The binder covers a mixed surface on a YokE-like PH domain-containing protein from Clostridium: a strand, helical segments and their connecting loops, with aromatic and greasy side chains lying beside charged ones. All structures and outcomes here are computed, and none has been measured.

Target sequence: MSNLLNQDDKLESIAALQEFCFACKNNHGAITVNIDILFRKGRKLAFTCSAPIVIGSNSAIYIMWEEAGYTQEQFREIDLYGVYYSEYVKMKYLKTKKILEINSSDSNKIIRIYAKDTNN

Starting binder: MTREEAFLLVKNALFLARSGRPKAVRVALHIVRDLYNDGFLPISPEEFKKNNEALIKYLEEEVKKFEAQ

Co-folded model of the target and the binder:
């Protein structure tokens, strides 16, 4: 959140979050999703987890780390903040794989959140 | 927003505030703002600016209220 995105990145991030919300088919409640964390350098998988999220339709995505069982010490090791605003953090929606990719310029990690497959 | 979702957000805000990291505390205050605007929390986040200890105590009390119904 140290930098407001430029206009093009802001519009792309807002659109990416909206596409992700639509892909989840449930954008008004907490849903449990798979999350991959990659090191920015080399894009190697650092770890994977499952967590509940709450999706703001046009503003933010919240990751419920405590409900996923993380302690304060584990949270610090993850270097995540639990909420990402589309006006401040670059987001890209990878439509083919239905992945929301969050790339914060002040983190050495990239977050990939998988849309929940709701095909019943 | 449902009450159950609001409760999860209050717990998440408390988790973030307890971390003590400045950016995490800012996120906790944003959560409090959203919940205040939706009527789930009674006190505006401005009351806790520069006073993280007060924010933590406030959120602890709000968690208890949610648990008690």
């Amino acid at each position: 959140m140290s930098n407001l995105l430029n206009q093009d990145d802001k519009l792309e991030s807002i659109a990416a979050l909206q596409e992700f919300c639509f892909a989840c088919k449930n954008n008004h409640g907490a849903i449990t999703v798979n999350i991959d964390i990659l090191f920015r350098k080399g894009r190697k998988l650092a770890f994977t987890c499952s967590a509940p999220i709450v999706i703001g339709s046009n503003s933010a995505i919240y990751i419920m780390w405590e409900e996923a069982g993380y302690t304060q010490e584990q949270f610090r090791e993850i270097d995540l903040y639990g909420v990402y605003y589309s006006e401040y953090v670059k987001m890209k929606y990878l439509k083919t794989k239905k992945i929301l990719e969050i790339n914060s310029s002040d983190s050495n990690k990239i977050i990939r959140i998988y849309a929940k497959d709701t095909n019943n | 927003m449902t009450r159950e979702e609001a409760f999860l957000l209050v717990k998440n805000a408390l988790f973030l505030a307890r971390s003590g990291r400045p950016k995490a505390v800012r996120v906790a205050l944003h959560i409090v703002r959203d919940l205040y605007n939706d009527g789930f929390l009674p006190i505006s986040p401005e009351e806790f600016k520069k006073n993280n200890e007060a924010l933590i105590k406030y959120l602890e009390e709000e968690v208890k209220k949610f648990e008690a119904q």

This 69-residue minibinder is the first lead. Its first helix lies across target M64, E67 and F75, while its second reaches target Y62 and Y81. Each candidate is made from the current lead and compared with it.

## Candidate 1: L9W/N12Y/F15I

Is L9W/N12Y/F15I better, worse or the same at binding the target?

Result: Predicted to be worse.

No reliable pose emerges. In the lead's first helix, L9 touches target Y62 and M64, N12 touches target M64, and F15 nestles among target E66, Y70, T71, Q72 and F75. Adding bulk while removing that ring may spoil the fit.

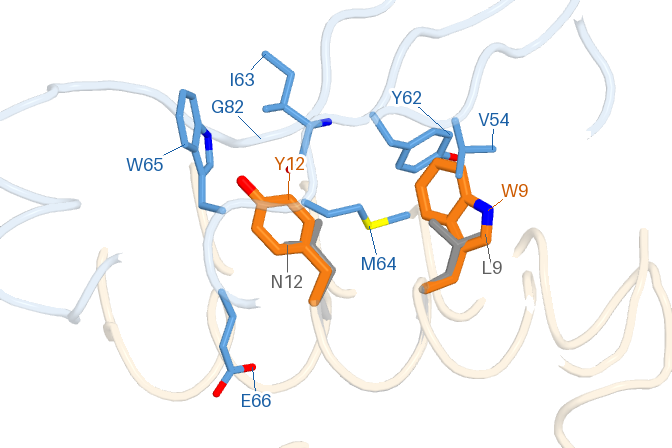
L9W and N12Y laid onto the earlier pose near target Y62 and M64, with old side chains gray, new ones orange and target residues blue. Each close-up shows one of several predicted models, with close polar atoms joined by dashes; the text counts only contacts that most of the models share.

## Candidate 2: F15M/S19P

How does F15M/S19P affect complex formation?

Result: It is predicted to be disfavoured.

The binder has no convincing placement. Methionine lacks F15's flat ring, and proline could distort the first helix where S19 makes backbone hydrogen bonds with target Q72 and R76. Either could be responsible.

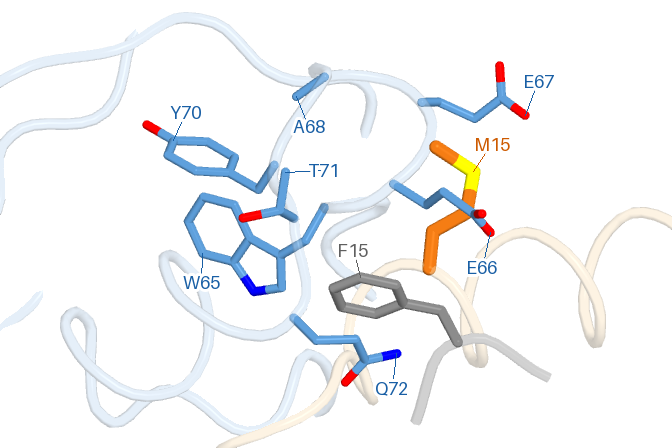
F15M laid onto the earlier pose beside target E66, Y70 and Q72.

## Candidate 3: A24L

How does A24L rate as a change to binding?

Result: Most likely harmful, by prediction.

A24, in the second helix, only grazes target F75 and Y81. Leucine might fill such a gap, but the pose becomes uncertain, suggesting there is little room.

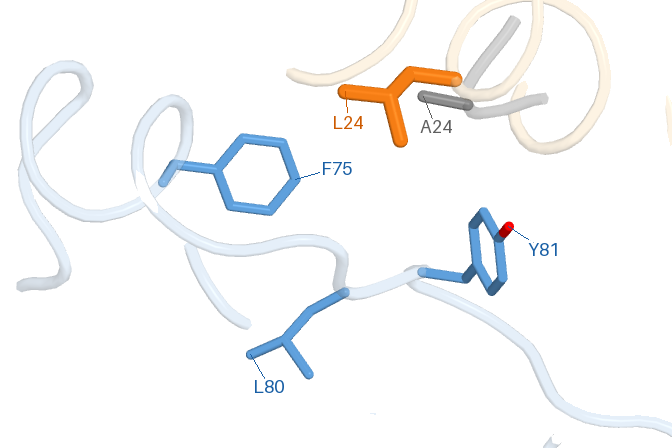
A24L beside target F75 and Y81.

## Candidate 4: L8I/D34G

True or false: L8I/D34G weakens binding.

Result: True, it is predicted to weaken.

The variant finds no dependable pose. Isoleucine reshapes the side chain resting on target M64 and E67. Glycine removes D34's hydrogen bond to target Y62 and may also loosen the second helix.

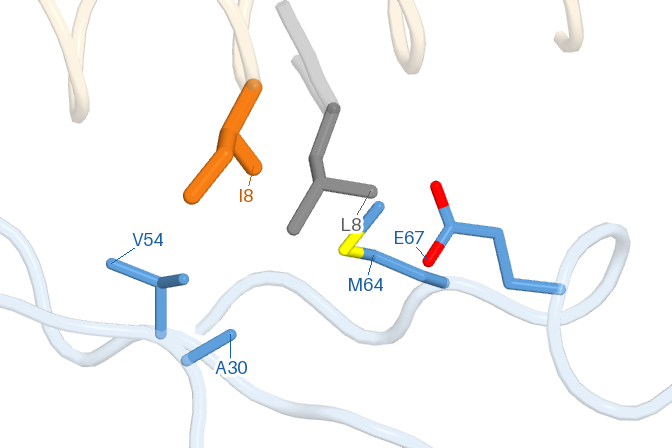
L8I near target M64 and E67.

## Candidate 5: K11L/K23E

Does K11L/K23E tend to improve or spoil binding?

Result: In the model, it tends to spoil it.

The lead's K11 and K23 form salt bridges with target E67 and D106, respectively. Neutralising one lysine and reversing the other's charge forfeits both pairings, which may explain why no clear pose remains.

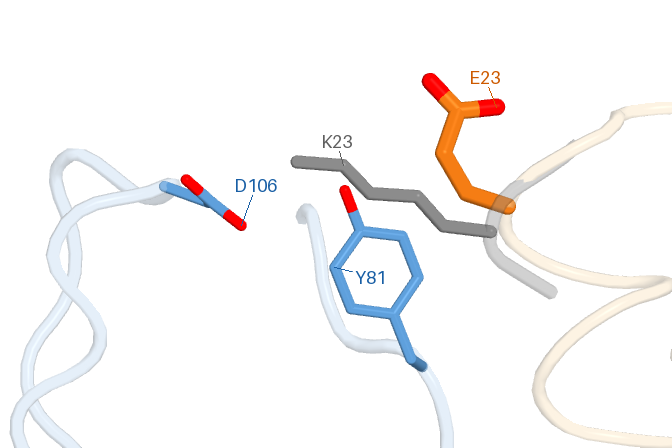
K23E with target Y81 and D106.

## Candidate 6: E5D/L8F/S19T

With E5D/L8F/S19T, would binding suffer?

Result: Yes, it is expected to suffer.

The placement is again uncertain. All three substitutions alter the first helix: E5's reach to the backbone of target G29 shortens, a ring replaces L8 against target M64, and S19 gains a branch beside target F75. Their effects cannot be separated.

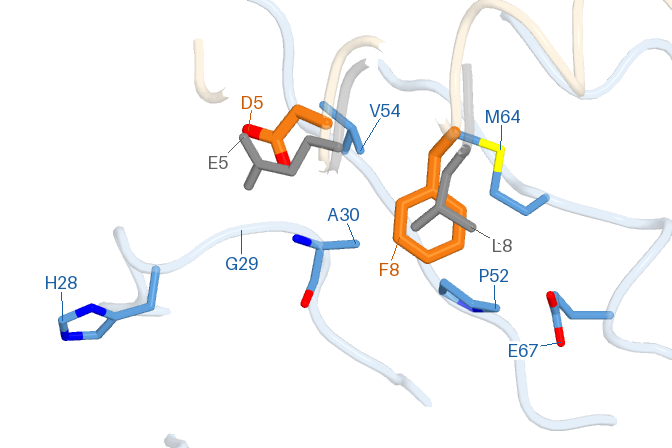
L8F and E5D near target G29, M64 and E67.

## Candidate 7: K23F

Is K23F a better, worse or equal binder?

Result: Worse, according to the prediction.

K23 lies against target Y81 and pairs with target D106. Phenylalanine could stack on the tyrosine, yet no trustworthy pose appears. This spot may prefer a flexible, positive side chain.

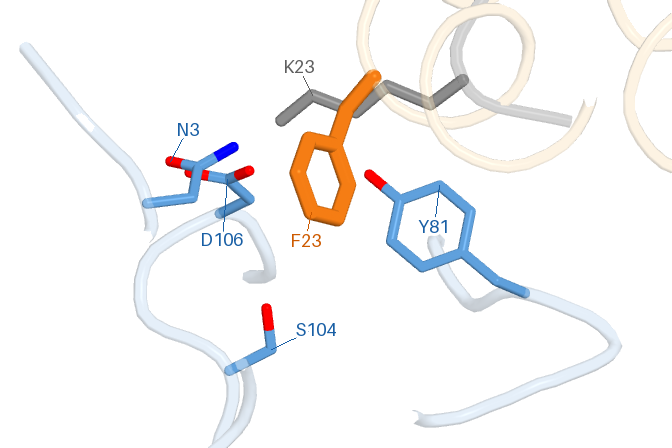
K23F beside target Y81 and D106.

## Candidate 8: V27F

What does V27F do to complex formation?

Result: It is predicted to be strongly favoured.

In the second helix, V27 touches target V83, whereas F27 spreads across target Y81, G82 and Y84. The ring probably fills space that valine cannot reach.

Elsewhere, binder L9 meets target V54, A24 settles on target Y81, and N12 hydrogen-bonds to the backbone of target I63. These changes appear to outweigh losing S19's backbone bonds and K23's bridge to target D106. V27F joins the lead.

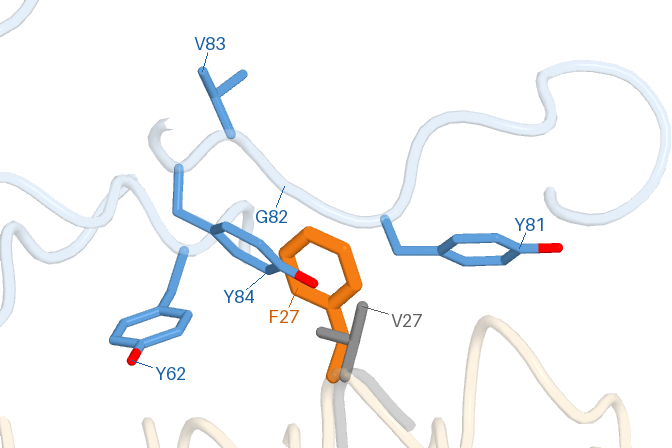
V27F among target Y81, G82 and Y84.

## Candidate 9: E5K/L9M/D34N

How should E5K/L9M/D34N be rated for binding?

Result: Most likely very harmful, in the model.

The pose shifts. K5 finds the backbone of target N27 and I55, but M9 keeps only target Y62, losing V54 and M64. N34 gives up D34's hydrogen bonds to target S57 and Y62, and binder F27 leaves target G82. The new contacts seem poor compensation.

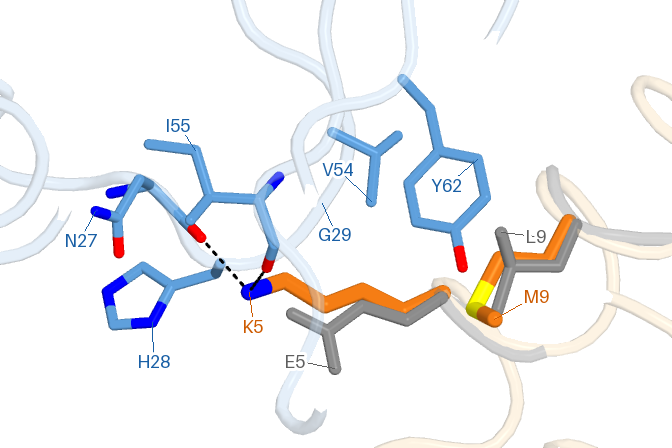
E5K and L9M near target N27, I55 and Y62, with the old binder laid onto the new pose.

## Candidate 10: A24E

True or false: A24E makes a weaker binder.

Result: True, the computed binding is weaker.

Where alanine simply touches target Y81, glutamate adds a hydrogen bond to it and a salt bridge with target R76. However, binder R21 loses its own bond to target Y81, and N12 its bond to target I63. As with leucine, a larger residue here may disturb the surrounding fit.

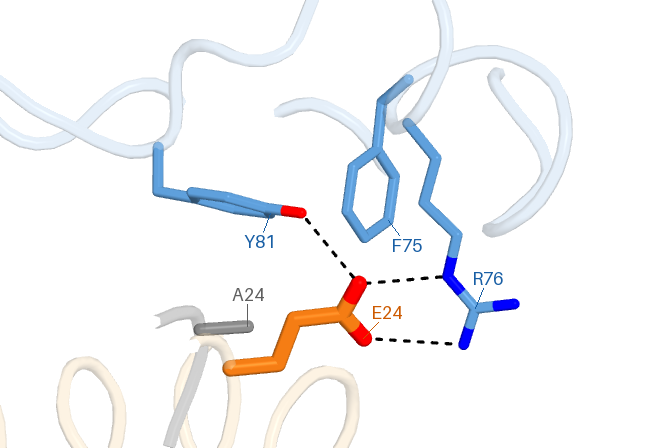
A24E among target F75, R76 and Y81.

## Candidate 11: L9R

Does L9R improve binding or spoil it?

Result: It is predicted to spoil it badly.

L9 sits on a hydrophobic patch formed by target V54, Y62 and M64. Arginine brings length and charge there, probably a poor match, and the complex has no credible pose.

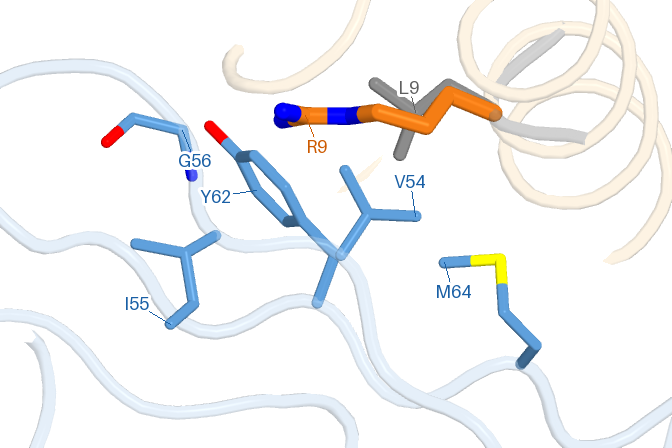
L9R laid onto the earlier pose by target V54, Y62 and M64.

## Candidate 12: L8Y

Would binding suffer under L8Y?

Result: Yes, and the predicted loss is large.

L8 rests against target E67, while Y8 holds no consistent contact with the target. The ring may fit poorly, though that lost contact alone hardly explains so large a drop.

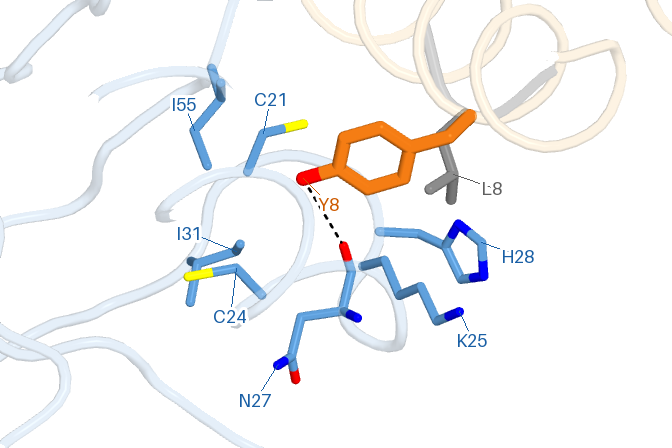
L8Y with target K25, N27 and H28, the old binder laid onto the new pose.

## Candidate 13: L8Q

Does L8Q bind better, worse or the same?

Result: It is expected to bind worse.

Glutamine trades leucine's packing on target E67 for a hydrogen bond, and binder L16 gains contact with target Y81. An exposed hydrogen bond competes with water, so it may be worth less than leucine's nonpolar fit.

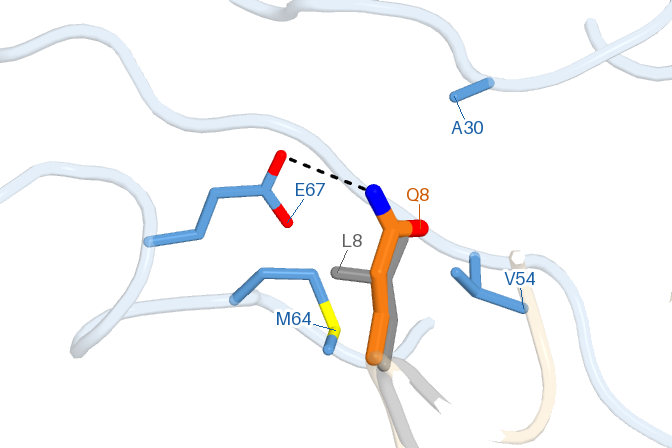
L8Q near target M64 and E67.

## Candidate 14: L9W/R21Y

What is the outlook for complex formation with L9W/R21Y?

Result: The model strongly disfavours it.

No pose is well supported. Tryptophan may overfill L9's patch on target V54, Y62 and M64. In the binder's loop, tyrosine removes R21's unfavourable positive charge beside target R76, but also its salt bridge with target D79.

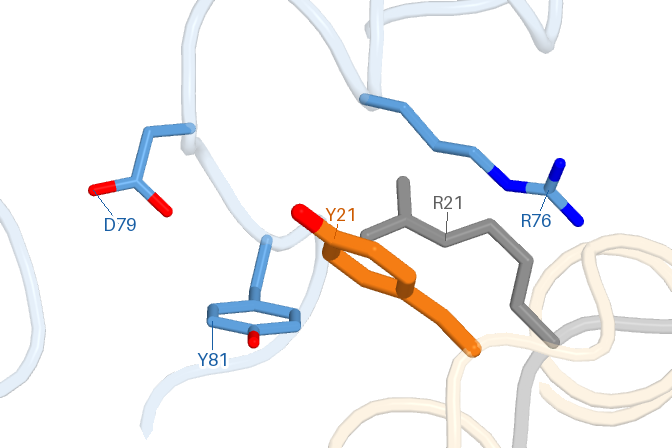
R21Y beside target R76, D79 and Y81.

## Candidate 15: F15A/S19T

How does F15A/S19T rate for binding?

Result: Predicted to be harmful.

F15 now fits among target W65, E66, T71, Q72 and F75, while alanine merely brushes E66 and Q72 of the target. T19, like serine, hardly reaches target Q72. The missing ring is the likelier cause, although the pair is tested together.

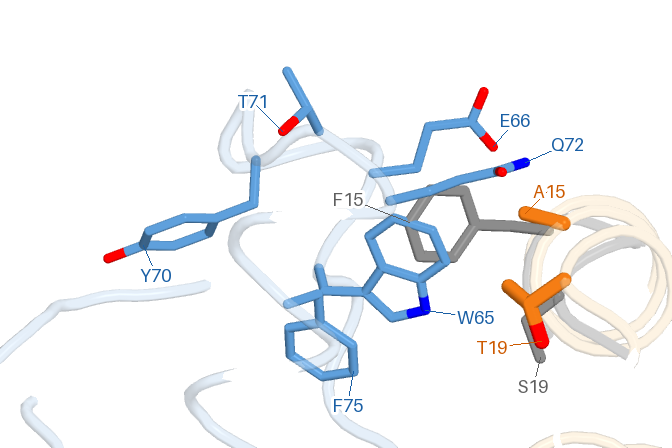
F15A and S19T near target W65, Q72 and F75.

## Candidate 16: K11R/N12Q

True or false: K11R/N12Q weakens the binder's hold.

Result: False, it is predicted to strengthen it.

R11 preserves the salt bridge with target E67. The longer Q12 extends N12's backbone hydrogen bonding from target I63 to W65 and E66, and lies along target I63, M64 and W65. That reach plausibly helps, though neither substitution is tested alone. Both enter the lead.

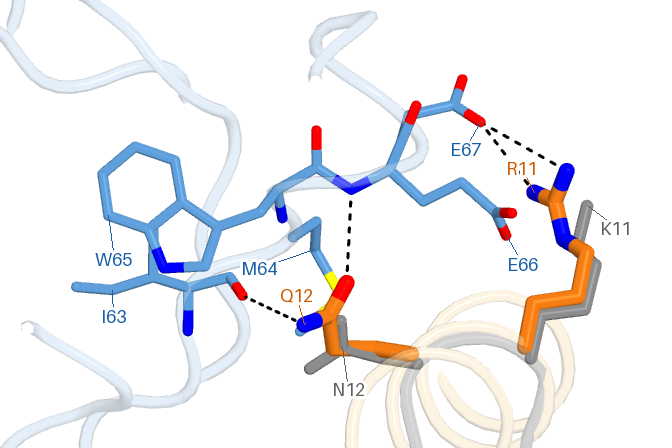
N12Q and K11R along target I63, W65, E66 and E67.

## Candidate 17: S19D/I31M/D34E

Is S19D/I31M/D34E likely to improve or spoil binding?

Result: The prediction is that it improves it.

S19 scarcely touches the target, whereas D19 forms a salt bridge and a backbone hydrogen bond with target R76. M31 keeps isoleucine's contact with target Y62. E34 retains the hydrogen bonds to target S57 and Y62 and also reaches target G56. Binder Q12 loses its bond to target I63. The new charge pair may help, but credit belongs to the set, which is carried forward.

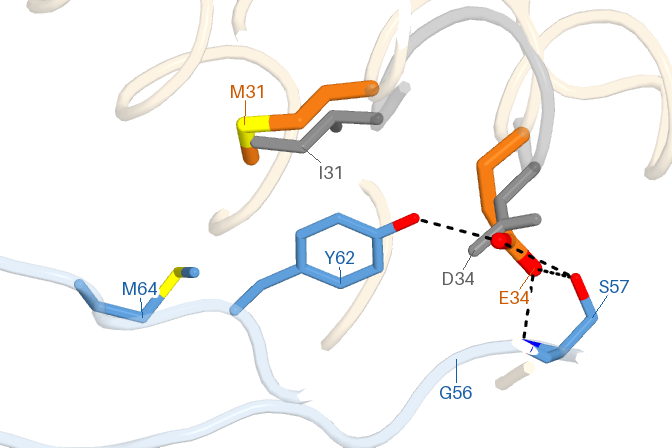
D34E and I31M by target G56, S57 and Y62.

## Candidate 18: F15L

If F15L were made, would binding suffer?

Result: Yes, it is predicted to suffer greatly.

Leucine keeps target F75 but loses the packing on target W65, E66, T71 and Q72, along with the backbone bond to Q72. This lone substitution suggests the site needs the ring's breadth as well as its hydrophobicity.

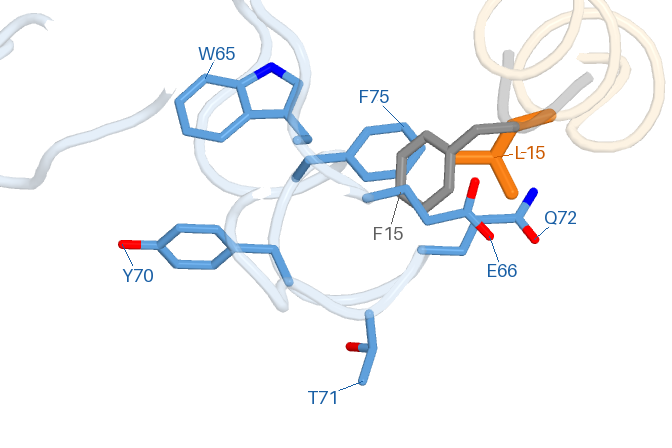
F15L among target W65, E66, Q72 and F75.

## What the target wants

The best design is candidate 17, carrying K11R/N12Q/S19D/V27F/I31M/D34E. It is predicted to bind far better than the start, with a confidently modelled interface.

Final binder: MTREEAFLLVRQALFLARDGRPKAVRFALHMVRELYNDGFLPISPEEFKKNNEALIKYLEEEVKKFEAQ

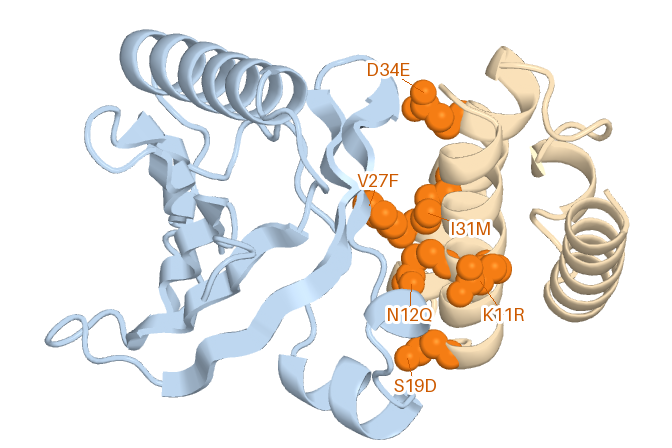
The final complex, with the target pale blue, the binder pale orange and side chains that differ from the start as orange spheres.

The predictions favour two phenylalanine anchors on the binder: F15 against target W65, Q72 and F75, and F27 against target Y62, Y81, G82 and Y84. They also favour leucines at binder positions 8 and 9 over target V54 and M64, and a small alanine at 24 beside target Y81.

Around this core, the favoured design has long polar side chains: Q12 for the backbone of target W65 and E66, and E34 for target S57 and Y62, with nonpolar M31 also on that tyrosine. Its charges are complementary, pairing binder R11 with target E66 and E67, D19 with target R76, and R21 with target D79. Support for these choices comes from grouped substitutions, so their individual value is less certain.

The predictions argue against replacing binder F15 or K23, putting rings or polar groups at 8, adding bulk or charge at 9, and enlarging 24. Extra hydrogen bonds and salt bridges appear to be a poor bargain when they disturb the existing fit.